The target was a type II toxin-antitoxin system RelE/ParE family toxin from Halobacteria.

Target sequence: MPLTVSEVTLHTEYVFSDLSSSKFSDQDKEDVLDDVDELREQLTTWNRYLNQSLGTLTTDGPHTVYRRRVGDLRSYFVRDGDTLWCIGVGERKNTYDRDLDKIIKRADTL

Starting binder sequence: MLLIDIYEGPPEPPTAVFVRVKDENGKLLAVFLVKILNPEVEEFKDRIFIVNLPKEGRKVVVENLKELIEFVEKEVSQ

The two are predicted to dock like this:
């Protein structure tokens, strides 16, 4: 598996869904969007390896799921070809198990 | 003067966008979650938008891009 990607993007429909709760501030939403832009710079301009910019979270599923801390939130990423997708956001206080099933199902749709 | 940015991403055609509103100094004023009701309409400016206001428990329908911009400007000015 290649250690780098050529594109980083955010799935607006899935991330919109996760951020639709009244518990998320406007700053929380901005922080998620800004973090994707920062990650894109790290991986595609500075050519960092995935494991240098992301934590790897893998269970007994068909996909490698990556994660990043964004303040009190956690953003989730999966790879599809040369593109890294942000496909979910959850609260950092939640266990990975709660979020992971959702992320795996979304990854199947890419 | 307000700075308004529409974050429209994949998948195409977009069914959801983020509208970020900042003041002239770059201070974040709001991030609106906006659904697109009729993404198949070719011209983005002619699509119908649904603005989610979850803290108020409301959804607001605007009938084109001009109305969307007018709505978000008015909302942040109150």
């Amino acid at each position: 598996m290649p250690l780098t990607v050529s594109e980083v993007t955010l799935h607006t429909e899935y991330v919109f869904s996760d951020l639709s709760s009244s518990k998320f501030s406007d700053q929380d939403k901005e922080d998620v969007l800004d973090d994707v832009d920062e990650l894109r710079e790290q991986l595609t301009t500075w050519n960092r390896y995935l494991n240098q910019s992301l934590g790897t979270l893998t269970t007994d599923g068909p996909h490698t799921v990556y994660r990043r801390r964004v303040g009190d939130l956690r953003s989730y990423f999966v790879r599809d070809g040369d593109t890294l997708w942000c496909i979910g956001v959850g609260e950092r206080k939640n266990t990975y198990d709660r979020d992971l099933d959702k992320i795996i199902k979304r990854a199947d749709t890419l | 003067m307000l700075l308004i940015d529409i974050y429209e991403g994949p998948p195409e055609p977009p069914t959801a966008v983020f509208v970020r509103v900042k003041d002239e100094n770059g201070k974040l004023l709001a991030v609106f979650l906006v659904k697109i009701l009729n993404p198949e309409v070719e011209e983005f400016k002619d699509r119908i938008f649904i603005v989610n206001l979850p803290k108020e428990g409301r959804k607001v329908v605007v009938e084109n891009l001009k109305e969307l911009i007018e709505f978000v400007e008015k909302e942040v000015s109150q």

All structures and binding outcomes here were computed, not measured.

## Mutant 1

Tyr7→Arg in the binder's first strand, with Lys35→Glu in its third, was predicted to leave stability about the same. Position 7 traded packing on target Leu10 and Thr12 for contact with target Leu33 and a salt bridge to Asp37. Repulsion from nearby target Arg40 may have offset that gain, as may the loss of binder Ala16's hydrogen bond to Thr12. Glu35 still touched target Phe16. The starting design remained the template for further changes.

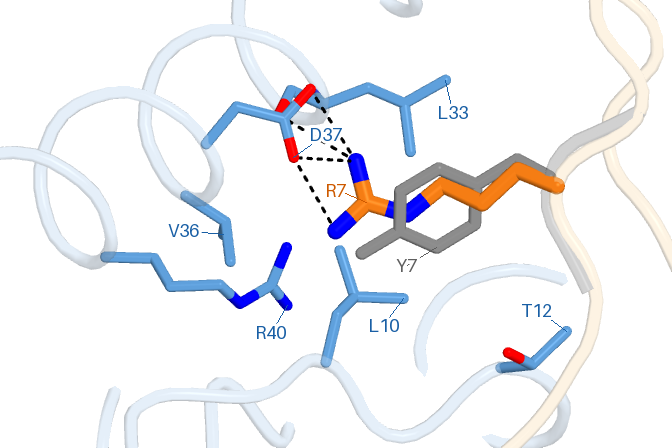
Tyr7→Arg near target Leu33, Asp37 and Arg40, with the old side chain gray, the new one orange and target residues blue. These views use one predicted model apiece and draw its polar contacts as dashes; some don't hold up in repeat predictions, and the text doesn't count them.

## Mutant 2

Two third-strand changes, Ala30→Phe and Lys35→Trp, were together predicted to destabilize the complex. Phe30 only grazed target Asp26, as alanine had, while Trp35 kept target Phe16 and also reached Glu13. These contacts did not explain the decline.

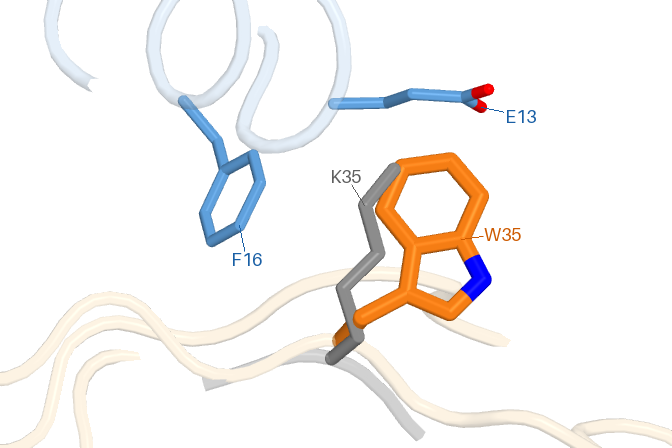
Lys35→Trp beside target Glu13 and Phe16.

## Mutant 3

Combining Ala16→His in the second strand with Val31→Glu in the third was predicted to destabilize the complex severely. No reliable binding pose emerged. In the template, Ala16 lay against target Phe16, and Val31 against target Asp26, Lys29 and Glu30. Crowding at the first site or repulsion between acids at the second could have been responsible.

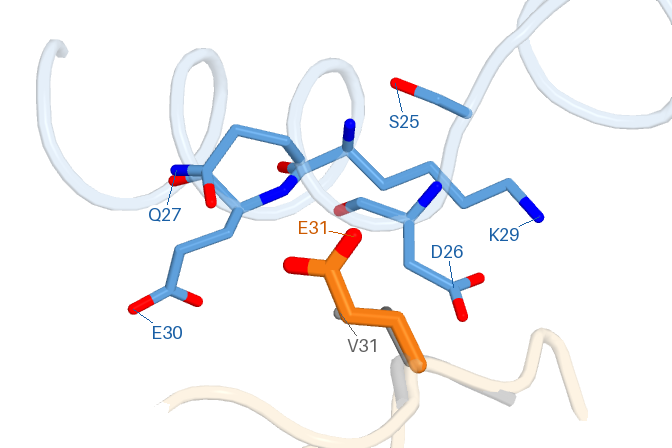
Val31→Glu overlaid on the template's pose, near target Asp26, Lys29 and Glu30.

## Mutant 4

A large destabilization was predicted for Phe18→Tyr in the second strand. Phenylalanine had nestled among target Thr12, Val15, Phe16, Leu19 and Leu33, and tyrosine lost the first two. Binder Tyr7 also left target Leu10, and binder Lys55 lost its hydrogen bond to target Ser22. This largely hydrophobic patch probably accommodated the added hydroxyl poorly.

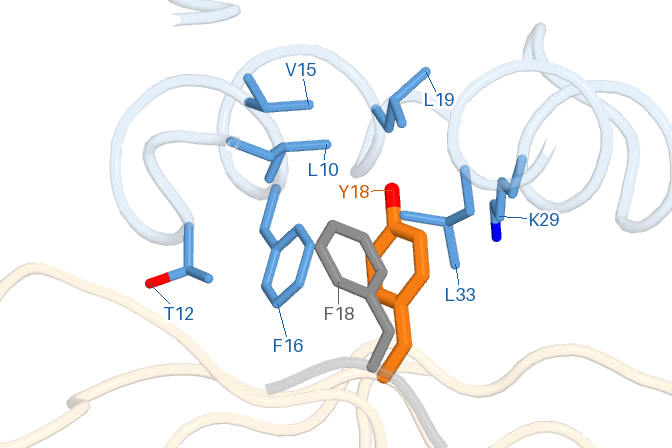
Phe18→Tyr among target Thr12, Val15, Phe16, Leu19 and Leu33.

## Mutant 5

Val31→Thr was predicted to destabilize the complex greatly, and the binder could not be placed with confidence. Threonine has nearly valine's shape, with a hydroxyl replacing a methyl. That suggested that position 31 needed a nonpolar surface against target Asp26, Lys29 and Glu30, whose side chains offer hydrocarbon stems as well as charged tips.

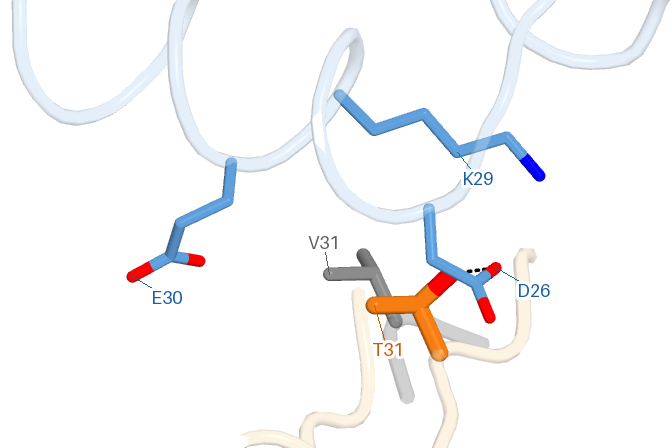
Val31→Thr beside target Asp26, Lys29 and Glu30.

## Mutant 6

Tyr7→His, paired with Arg20→Lys in the second strand, destabilized the modelled complex. His7 gave up target Leu10 and Thr12 and merely brushed Leu33. Lys20 kept the salt bridge to target Asp34 but lost the one to Glu30, perhaps because its amine cannot span two acids as readily as arginine's broad tip. Binder Ala16's hydrogen bond to target Thr12 also disappeared. Either change could have carried the cost.

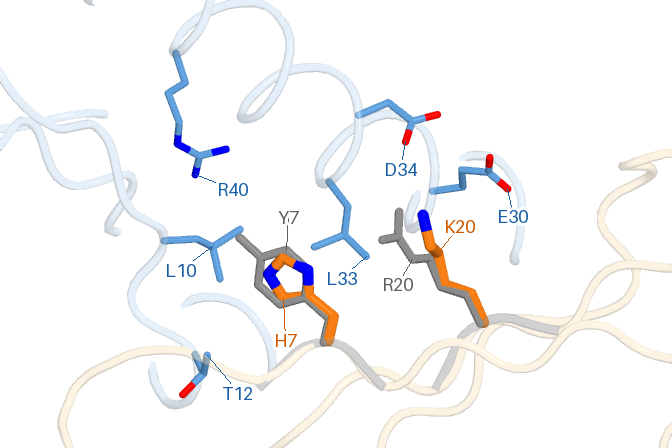
Arg20→Lys and Tyr7→His with target Leu10, Thr12, Glu30, Leu33 and Asp34.

## Mutant 7

For the loop change Leu28→Arg, the prediction was a much less stable complex. Leucine had covered target Asp26, Gln27 and Glu30. Arginine left Asp26, hydrogen-bonded to Gln27 and formed salt bridges with target Asp31 and Asp34. Binder Arg20 gained a bridge to target Asp37, while binder Lys22 lost its own to Glu30. Exposed ion pairs compete with water, and these apparently could not replace the original contacts.

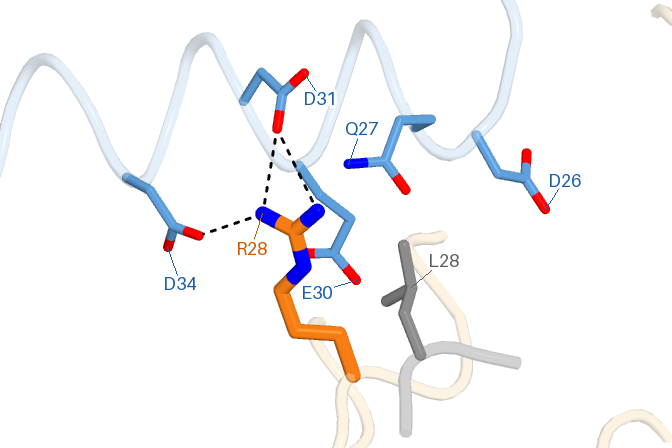
Leu28→Arg near target Asp26, Gln27, Glu30, Asp31 and Asp34.

## Mutant 8

The binder's Leu33→Ala, in the third strand, and Pro54→Phe, in a loop, were jointly predicted to destabilize the complex sharply. Alanine retained target Phe16 but no longer reached Leu19, Ser20 or Lys29. Phe54 rested on target Ser20 instead of Ser21 and Ser22, and contacts with target Thr12 and Asp26 thinned elsewhere. Lost hydrophobic packing was a plausible cause, though neither change was tested alone.

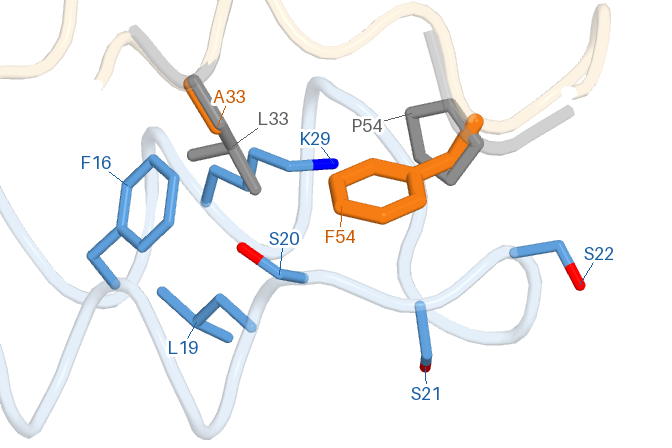
Binder Leu33→Ala and Pro54→Phe near target Phe16, Leu19, Ser20, Ser22 and Lys29.

## Mutant 9

Asn52→His, in the fourth strand, was predicted to stabilize the complex. Asparagine had scarcely reached target Phe16 and Ser20, whereas histidine packed against Phe16, probably benefiting from ring-to-ring contact. Binder Pro11 and Ala16 also picked up target Glu13, and binder Val31 gained a backbone hydrogen bond to target Asp26. This mutant became the template.

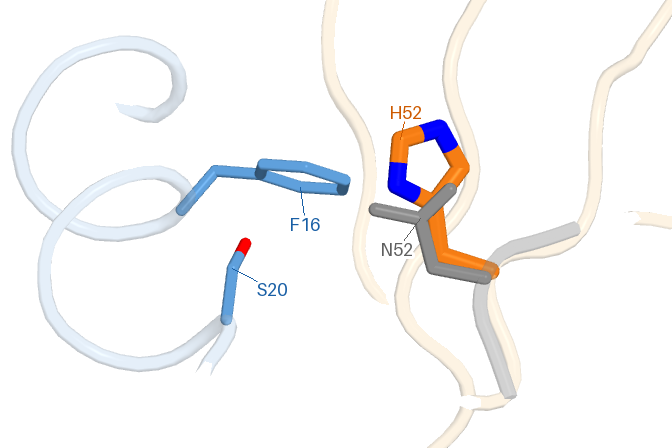
Asn52→His beside target Phe16 and Ser20.

## Mutant 10

Introducing Tyr7→Arg and Phe18→Arg was predicted to destabilize the complex heavily, leaving no trustworthy pose. Both aromatic rings had covered hydrophobic target surface, including Leu33. Since Arg7 had been tolerated in mutant 1, the likelier cause was the charge at position 18, among target Val15, Phe16 and Leu19.

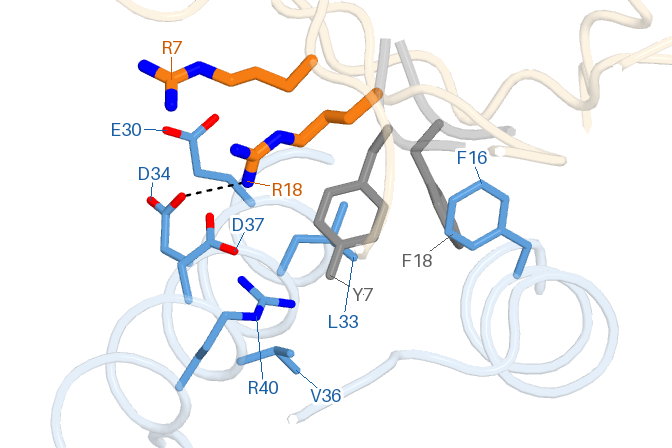
Phe18→Arg and Tyr7→Arg with target Phe16, Leu33, Asp37 and Arg40.

## Mutant 11

On its own, Ala16→His strongly destabilized the predicted complex. Alanine had packed against target Glu13 and Phe16, with its backbone hydrogen-bonded to Thr12. The binder now adopted a different pose, in which His16 packed against and hydrogen-bonded to target Asp26 and Glu30. The larger side chain seemingly did not fit the original site in this template.

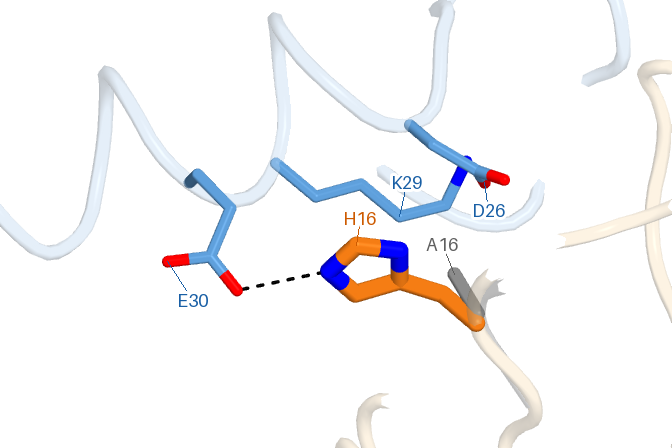
Ala16→His near target Asp26, Lys29 and Glu30, with the old binder overlaid on the new pose.

## Mutant 12

Pro10→Gly, in a loop, together with Ala16→His was predicted to stabilize the complex. Gly10 gave up proline's packing on target Thr9 and Trp85, but made backbone-to-backbone hydrogen bonds with target Leu10 as well as Thr12. His16 kept alanine's backbone bond and packed against target Thr12, Glu13 and Phe16. Binder Glu8 gained a backbone bond to Thr12, and binder Pro11 exchanged target Glu13 for Trp85. Binder Thr15 and Lys35 lost their respective contacts with Glu13 and Phe16.

Only Gly10 distinguished this design from mutant 11, suggesting that a more flexible loop let the histidine fit. Glycine's effect without His16 was untested. Both changes joined His52 in the template.

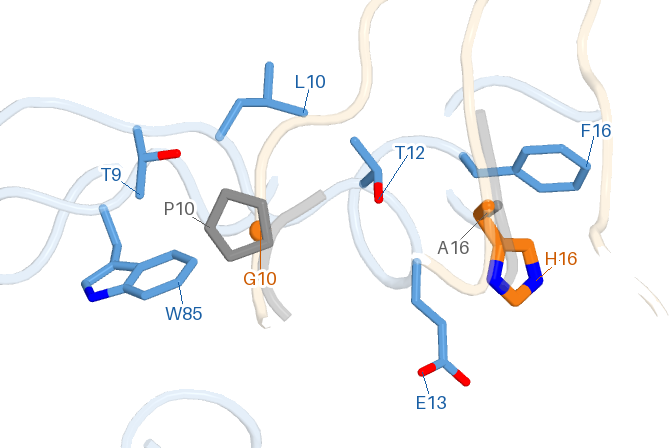
Pro10→Gly and Ala16→His with target Leu10, Thr12, Glu13, Phe16 and Trp85.

## Mutant 13

With Val34→Ile in the third strand and Pro54→Val, predicted stability hardly moved. Position 34 still only skimmed target Phe16. Val54 added target Ser21 to proline's contacts with Ser20 and Ser22, while binder Glu8 and Val31 lost their backbone hydrogen bonds to the target, possibly cancelling any gain. Neither change was kept.

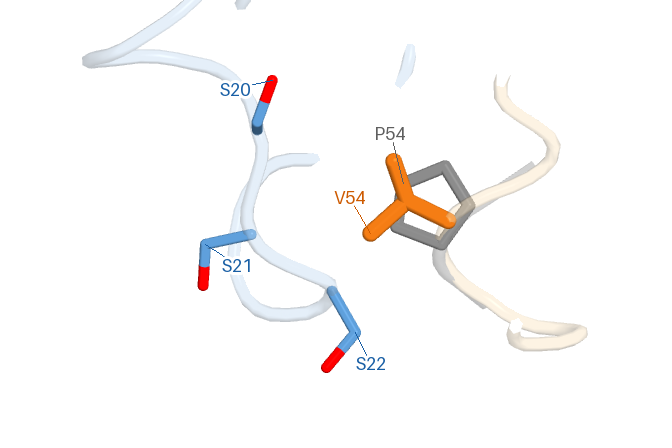
Pro54→Val beside target Ser20, Ser21 and Ser22.

## Mutant 14

Phe18→Trp was predicted to destabilize the complex substantially. Tryptophan kept all of phenylalanine's partners and added target Leu10 and Lys29, while binder Val31 lost its packing on target Glu30. The contacts alone did not explain so large a drop, though the bigger ring may have strained the fit.

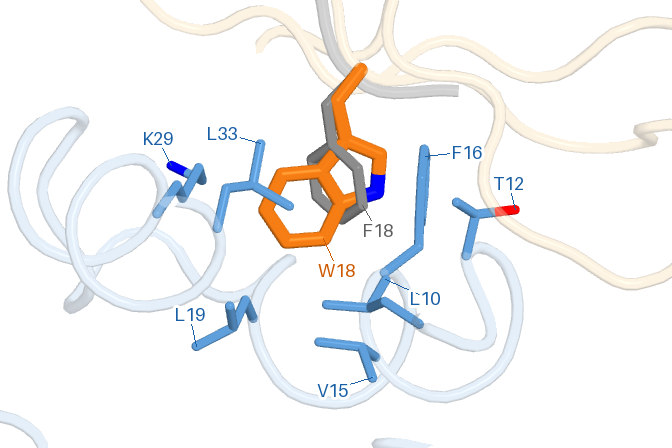
Phe18→Trp among target Leu10, Val15, Phe16, Leu19, Lys29 and Leu33.

## Mutant 15

A less stable complex was predicted after Leu28→Asn. Asparagine kept target Glu30 and hydrogen-bonded to Asp34, but released Asp26 and Gln27. Binder Val31 lost its backbone bond to Asp26, while binder Tyr7 gained a hydrogen bond to target Arg40. As with Arg28, new polar contacts seemed a poor exchange for leucine's packing.

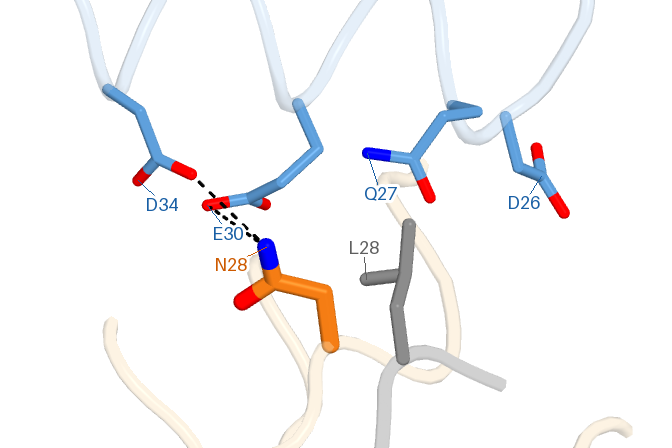
Leu28→Asn near target Asp26, Gln27, Glu30 and Asp34.

## Mutant 16

Gly10→His was predicted to destabilize the complex. Histidine preserved the backbone bonds to target Leu10 and Thr12, hydrogen-bonded to Thr9 and packed against Thr9 and Trp85. Binder Pro11, however, lost its contact with Trp85. That contact, or glycine's backbone freedom, may have mattered more than the additions.

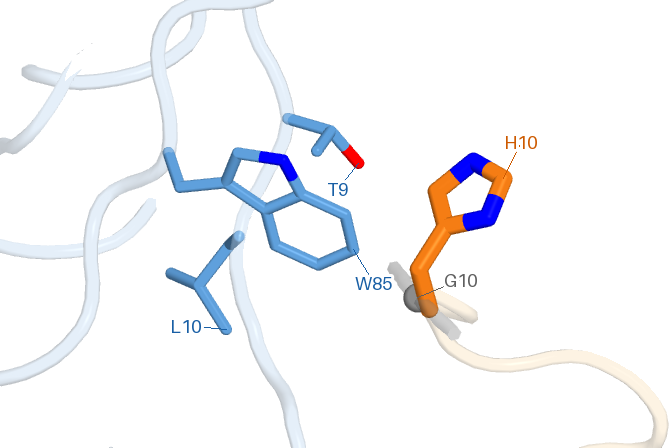
Gly10→His beside target Thr9, Leu10 and Trp85.

## Mutant 17

Tyr7→Leu was roughly neutral for predicted stability. Leucine kept target Leu33 but lost Leu10, which binder Phe18 picked up, perhaps in compensation. Binder Arg20's bridge to target Asp34 and binder Val31's backbone bond to target Asp26 disappeared at no evident net cost. The template retained Tyr7.

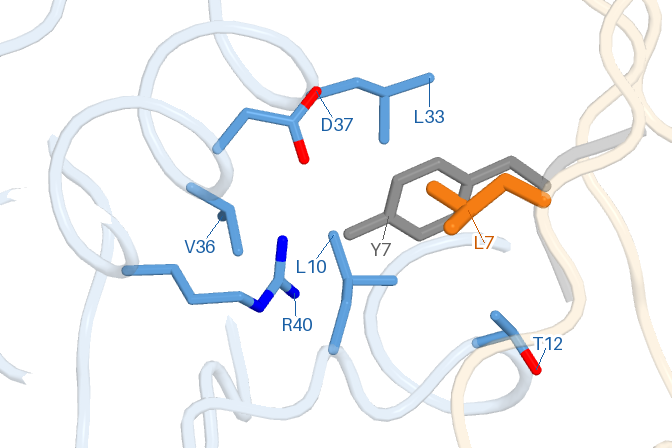
Tyr7→Leu near target Leu10, Thr12, Leu33 and Arg40.

## Mutant 18

The loop change Glu8→Leu, combined with Val31→Glu, was predicted to destabilize the complex drastically. No dependable pose was found. Glu8 had bonded to target Thr12 through its backbone, whereas Val31 had packed against target Asp26, Lys29 and Glu30. Mutants 3 and 5 pointed to polarity at position 31 as the likely problem, although Leu8 could have contributed.

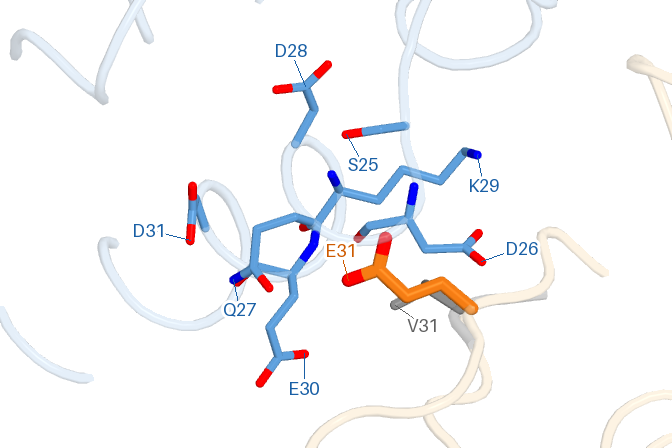
Val31→Glu superimposed on the template's pose, beside target Asp26, Lys29 and Glu30.

## Final design

Mutant 12 was the best overall. It carried Pro10→Gly, Ala16→His and Asn52→His, and was predicted to form a far more stable complex than the starting design, with a confidently modelled interface.

Final binder sequence: MLLIDIYEGGPEPPTHVFVRVKDENGKLLAVFLVKILNPEVEEFKDRIFIVHLPKEGRKVVVENLKELIEFVEKEVSQ

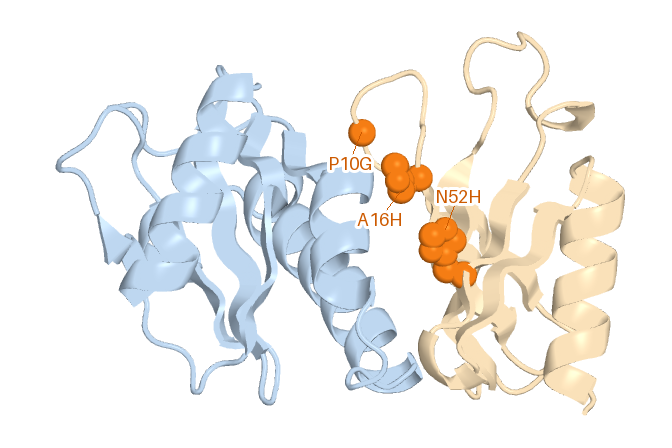
The whole final complex, with the target pale blue, the binder pale orange and side chains that differ from the start as orange spheres.

## What this target wants

The predictions favored a closely fitted hydrophobic center, with binder Phe18 against target Val15, Phe16, Leu19 and Leu33. Both tyrosine and tryptophan fared much worse there. Target Phe16 was further covered by binder Leu33 and by histidine rings at positions 52 and 16. His16 was favored alongside a flexible Gly10, whose backbone paired with target Leu10 and Thr12, and disfavored alongside Pro10.

Along the target's acidic helix, the predictions preferred nonpolar Leu28 and Val31 on the binder, with binder Arg20 and Lys22 supplying salt bridges to target Glu30, and Arg20 also to Asp34. Binder positions 7, 34, 35 and 54 tolerated some substitutions. The predictions argued against polar or charged residues at positions 18, 28 and 31, and against assuming that added bulk or extra contacts would improve the fit.